Target, phosphocarrier protein from Bacillales: MMELTSPCKIPQKIDLTKVLRFVETADQFNSYIVIETNDTTINAKSVLGMCMLASGFINGPALLRTYGADADLALEQLKKLFAEGFGVDSEADQGH

Starting antibody Fv, with heavy (HC) and light (LC) chains each numbered sequentially: VH: QITLKESGPTLVKPTQTLTLTCTFSGFSFSDVFFRISWIRQPPGKALEWLASIIASDRKHYNPSLKSRLTVTKDTSKNQVVLTMTNMDPVDTATYYCARVFAQTISYWGQGTLVTVSS VL: DIQMTQSPSSLSTSVGDRVTITCRASQDVFGELAWYQQKPGKAPKLLIYDSTNLQSGVASRFSGSGSGTDFTFTISSLQPEDVATYFCQQRLTRPWTFGQGTKLEIK

All structures and binding effects here are computed, not measured.

## Trial 1: LC 94

Problem: Indicate whether LC R94→S raises, lowers, or preserves predicted binding.

Solution: Lowers it sharply against the starting design, the first reference. In CDR-L3, R94 forms a salt bridge with target D27 and hydrogen-bonds to its backbone, despite the like charge of target K45 nearby. Short, neutral serine probably cannot replace these links, and no reliable pose emerges.

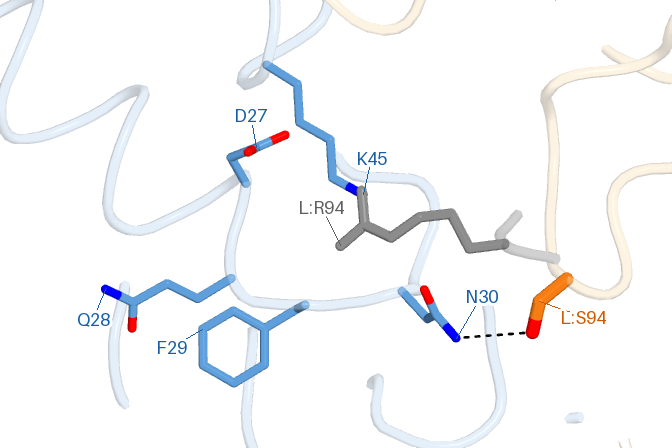
LC R94→S, with the old side chain gray, the new one orange, and target residues including D27 and K45 blue. The close-ups each come from a single predicted structure, whose polar contacts are dashed; a bond that most other predictions lack is treated as absent in the text.

## Trial 2: LC 30

Problem: Could LC F30→R give the binder a tighter predicted hold?

Solution: No, a far looser one. F30 in CDR-L1 rests against target Y32 and Y67. The arginine variant cannot be placed with confidence, suggesting that a flexible, charged side chain suits this aromatic patch poorly.

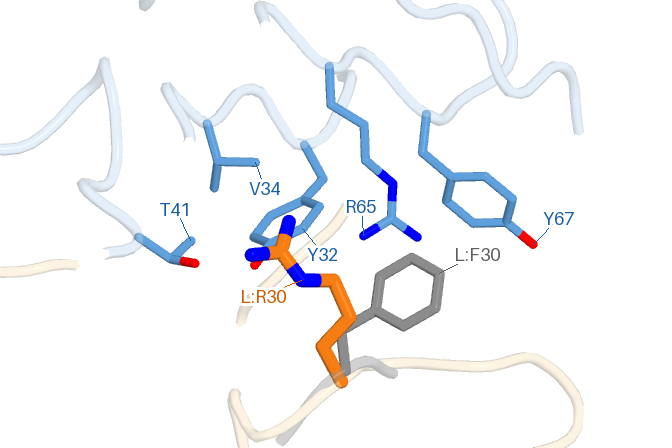
LC F30→R, laid onto the reference pose, near target Y32 and Y67.

## Trial 3: HC 35 and LC 30

Problem: Does HC R35→N/LC F30→M strengthen or weaken the modelled complex?

Solution: Weakens it greatly, leaving the pose uncertain. The edits remove both the CDR-H1 charge that pairs with target D27 and the ring against target Y32 and Y67. Their effects cannot be separated here.

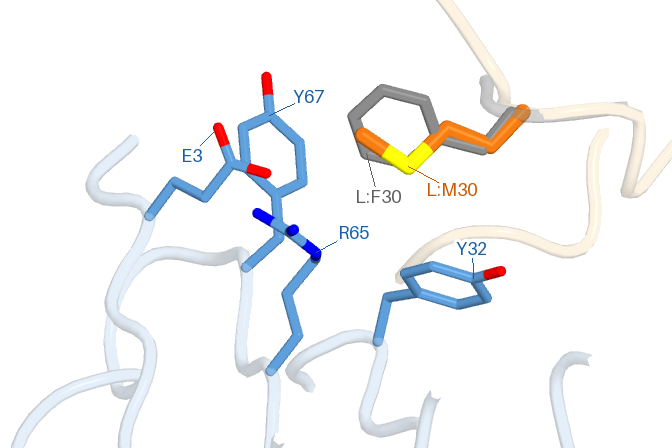
LC F30→M near target Y32 and Y67.

## Trial 4: LC 94

Problem: Answer with up, down, or flat: how does LC R94→Y affect predicted binding?

Solution: Far down, with no dependable pose. Tyrosine offers bulk and a hydroxyl, but lacks the positive charge that target D27 appears to favor.

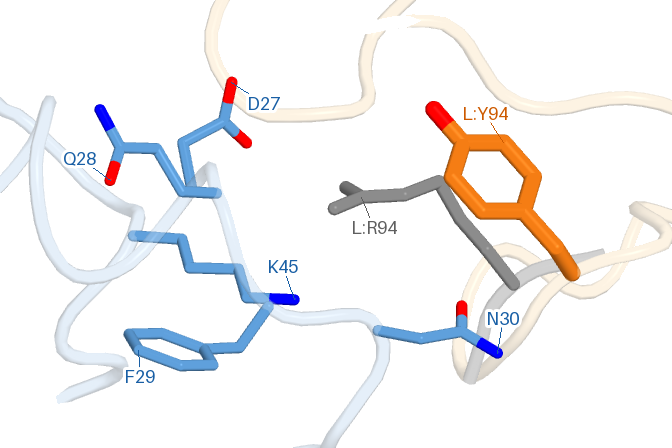
LC R94→Y near target D27, N30 and K45.

## Trial 5: LC 94

Problem: Indicate whether LC R94→N raises, lowers, or preserves computed binding.

Solution: Lowers it steeply, and the binder's placement is unresolved. Asparagine can donate hydrogen bonds, but polarity alone seems a poor substitute for arginine's salt bridge to target D27.

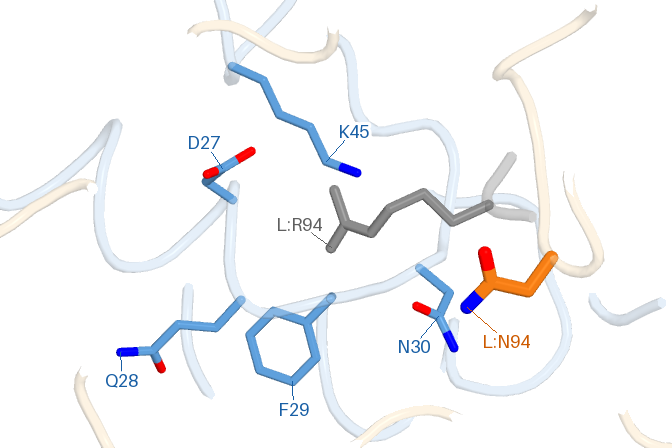
LC R94→N near target D27, F29 and N30.

## Trial 6: LC 93

Problem: Could LC T93→W tighten the modelled hold?

Solution: No, it becomes much looser. T93 in CDR-L3 lies against target N30. The large indole may not fit here, though without a trustworthy pose this remains a guess.

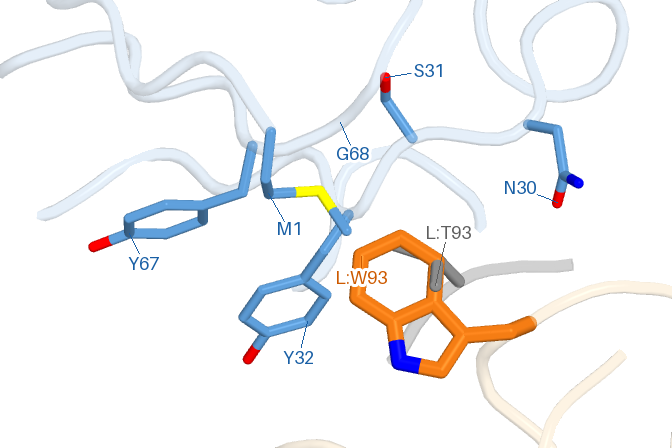
LC T93→W near target M1, N30 and Y67.

## Trial 7: LC 92 and 93

Problem: Does LC L92→A/T93→I strengthen or weaken the predicted complex?

Solution: Strengthens it, and this variant becomes the reference. In CDR-L3, L92 presses against target Y32 and Y67, whereas A92 only grazes target N30, S31 and Y32. Position 93 trades target N30 for M1 and Y67, while HC Q103 loses its contact with target K45. Alanine may make room for isoleucine to reach a hydrophobic patch, but neither edit is tested alone.

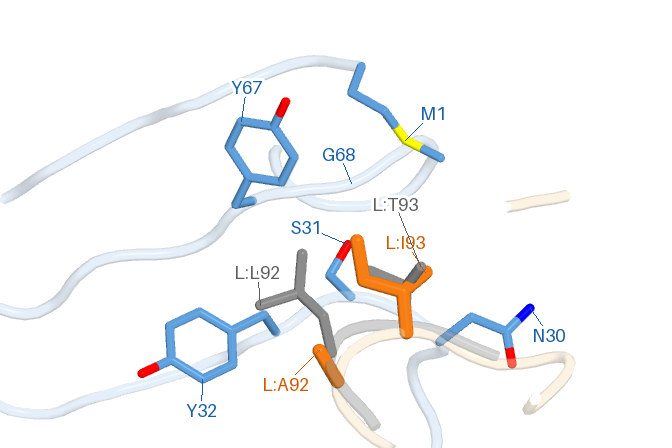
LC L92→A/T93→I near target M1, N30, Y32 and Y67.

## Trial 8: HC 60 and LC 92

Problem: Up, down, or flat: where does HC H60→N/LC A92→Q take predicted binding?

Solution: Far down, without a credible pose. H60 in CDR-H2 touches and hydrogen-bonds to target D27, while LC A92 sits lightly beside target Y32. Disturbing that bond or crowding the surface with glutamine could be responsible.

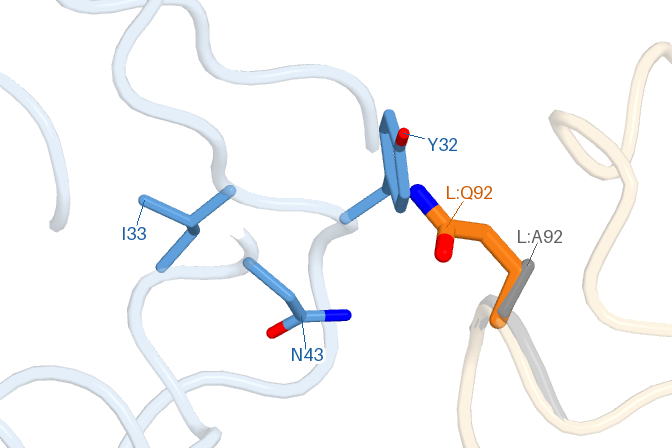
LC A92→Q, laid onto the reference pose, near target Y32, I33 and N43.

## Trial 9: HC 58 and LC 93

Problem: Indicate whether HC R58→K/LC I93→L raises, lowers, or preserves expected binding.

Solution: Lowers it greatly, and no clear pose remains. R58 in CDR-H2 lies along target E24 and Q28, forming a salt bridge with E24; LC I93 meets target M1 and Y67. Charge and hydrophobicity are conserved, so shape probably matters at one or both sites.

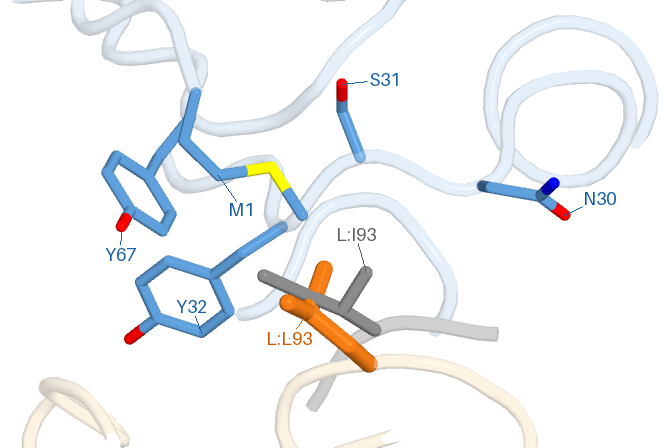
LC I93→L near target M1 and Y67.

## Trial 10: HC 60

Problem: Could HC H60→N alone give a tighter predicted hold?

Solution: Yes, a tighter hold, and the edit joins the reference. Histidine hydrogen-bonds to target D27 while asparagine merely brushes it, so the contacts do not explain the gain. The result does implicate LC A92→Q in the loss in trial 8.

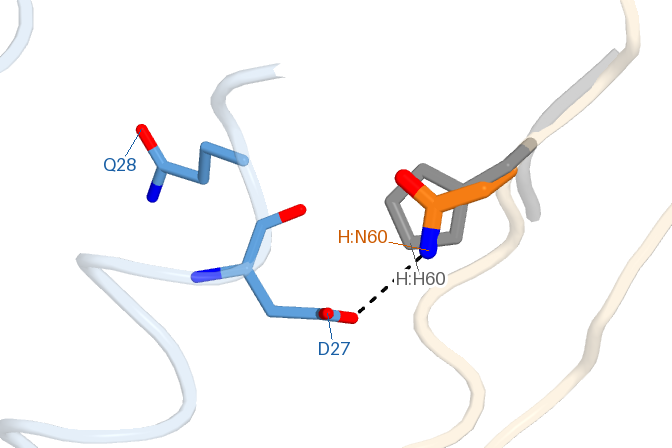
HC H60→N near target D27 and Q28.

## Trial 11: HC 35

Problem: Does HC R35→N strengthen or weaken the computed complex?

Solution: Does neither appreciably, so the reference keeps R35. Its salt bridge to target D27 disappears and asparagine finds no lasting partner, but HC I54 settles against D27, perhaps compensating. This points to LC F30→M in trial 3, although the background differs.

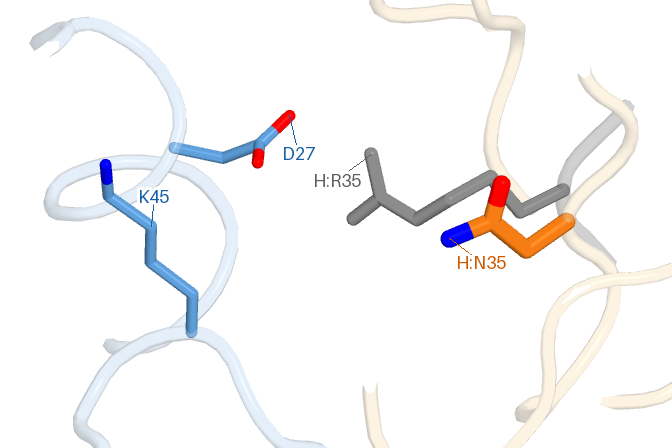
HC R35→N near target D27 and K45.

## Trial 12: HC 58 and LC 94

Problem: Answer with up, down, or flat: how does HC R58→H/LC R94→P affect modelled binding?

Solution: Far down, with the pose in doubt. In the reference, HC R58 pairs with target E24, and LC R94 pairs with target D27 while hydrogen-bonding to target N30 and the backbone of D27, F29 and N30. Both arginines go, and proline lacks a backbone NH; either edit could drive the loss.

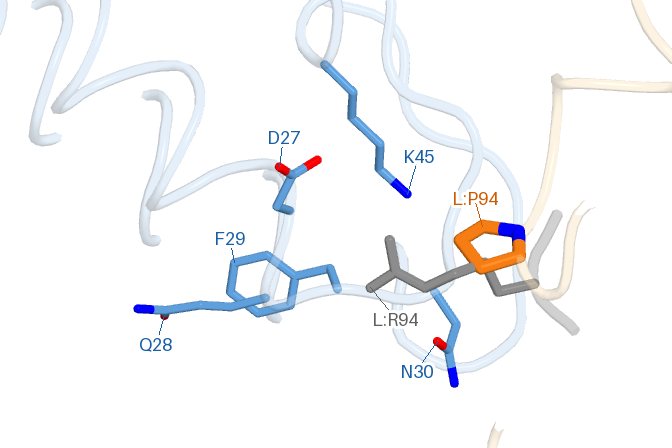
LC R94→P near target D27, F29 and N30.

## Trial 13: HC 60

Problem: Indicate whether HC N60→V raises, lowers, or preserves predicted binding.

Solution: Lowers it. Both residues only skim target D27, so the contacts offer no explanation. A branched, nonpolar side chain may be less welcome than an amide beside that carboxylate.

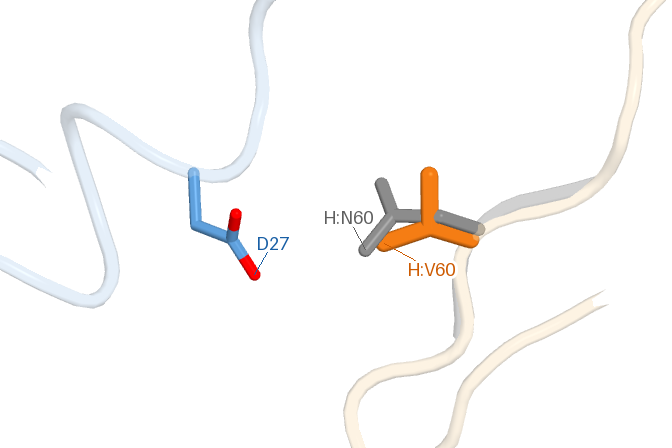
HC N60→V near target D27.

## Trial 14: LC 94

Problem: Could LC R94→N tighten the current reference's predicted hold?

Solution: No, it loosens it. Asparagine keeps the packing and backbone hydrogen bond with target N30 but loses the links to target D27 and F29. A new contact between HC V32 and target L16 apparently cannot make up for them.

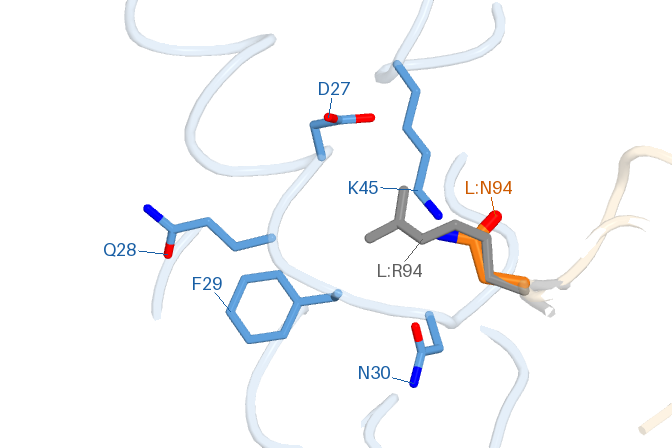
LC R94→N beside target D27, F29 and N30.

## Trial 15: LC 92

Problem: Does LC A92→V strengthen or weaken the modelled complex?

Solution: Weakens it. Valine sits against target Y32, which alanine hardly reaches, so more contact is not automatically better. Together with the leucine and glutamine variants, this suggests that bulk here hinders the seating of CDR-L3.

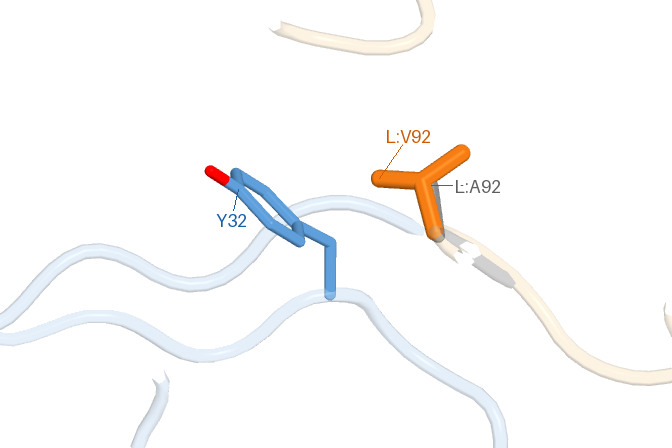
LC A92→V near target Y32.

## Trial 16: LC 94

Problem: Up, down, or flat: how does LC R94→Y affect the current reference's computed binding?

Solution: Down. Tyrosine lies against target D27, N30 and K45, hydrogen-bonds to D27 and retains the backbone bond with N30. The salt bridge and the bond to target F29 are gone, which likely outweighs any relief from repulsion by K45.

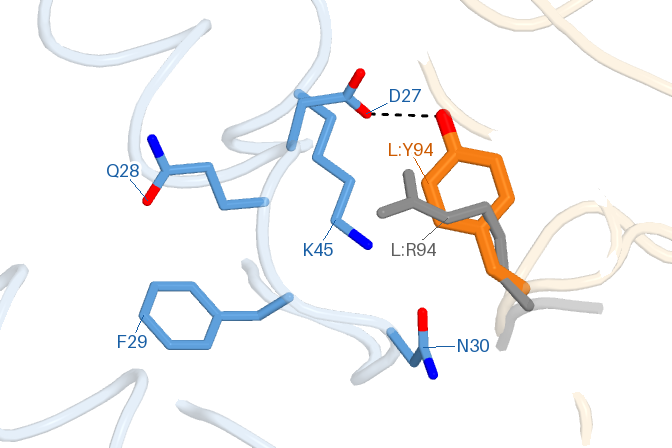
LC R94→Y beside target D27, N30 and K45.

## Trial 17: HC 102

Problem: Indicate whether HC A102→D raises, lowers, or preserves predicted binding.

Solution: Raises it greatly, and the edit is kept. In CDR-H3, alanine scarcely meets target S46. Aspartate nestles against target S46 and L48 and hydrogen-bonds to S46 and the backbone of V47 and L48. These last two begin a helix, where free NH groups suit a carboxylate, so D102 probably caps it. HC Q103 also gains a hydrogen bond to the backbone of target K45.

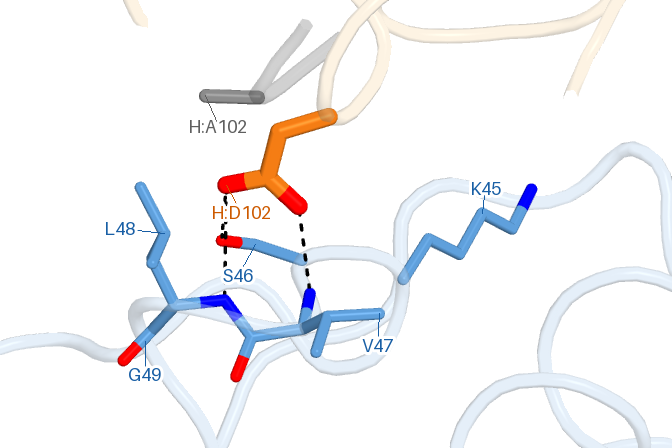
HC A102→D near target K45, S46, V47 and L48.

## What the predictions favor

The best design overall carries HC H60→N/A102→D and LC L92→A/T93→I, and is predicted to bind far better than the start.

Its sequence: VH: QITLKESGPTLVKPTQTLTLTCTFSGFSFSDVFFRISWIRQPPGKALEWLASIIASDRKNYNPSLKSRLTVTKDTSKNQVVLTMTNMDPVDTATYYCARVFDQTISYWGQGTLVTVSS VL: DIQMTQSPSSLSTSVGDRVTITCRASQDVFGELAWYQQKPGKAPKLLIYDSTNLQSGVASRFSGSGSGTDFTFTISSLQPEDVATYFCQQRAIRPWTFGQGTKLEIK

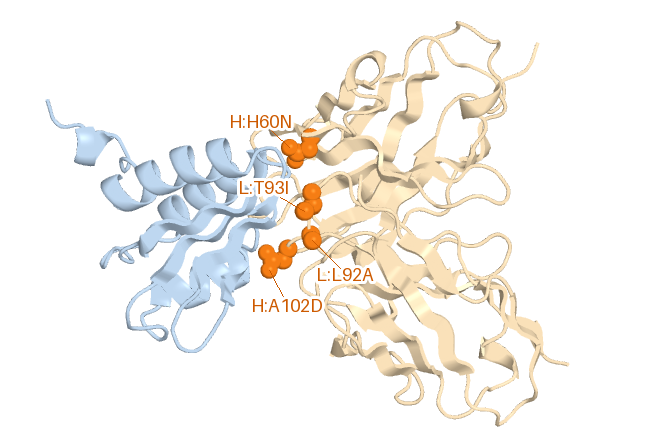
The final complex, with the target pale blue, the binder pale orange, and side chains that differ from the start as orange spheres.

The predictions favor two polar anchors: arginine at LC 94 for target D27 and the adjoining loop, and aspartate at HC 102 for target S46 and the helix that follows. Around target M1, Y32 and Y67, they favor phenylalanine at LC 30 and isoleucine at LC 93 paired with a small alanine at LC 92. At HC 60, asparagine outranks histidine and valine.

HC R58 pairs with target E24 and seems worth keeping, though it is never edited alone, whereas the HC R35 salt bridge appears dispensable. Hydrophobic HC V32, F33 and F101 cover target L20, V47 and L48, but their importance is untested.

The predictions argue against neutral residues at LC 94, losing the ring at LC 30, enlarging LC 92 and placing tryptophan at LC 93. Even the conservative pair HC R58→K/LC I93→L is strongly disfavored.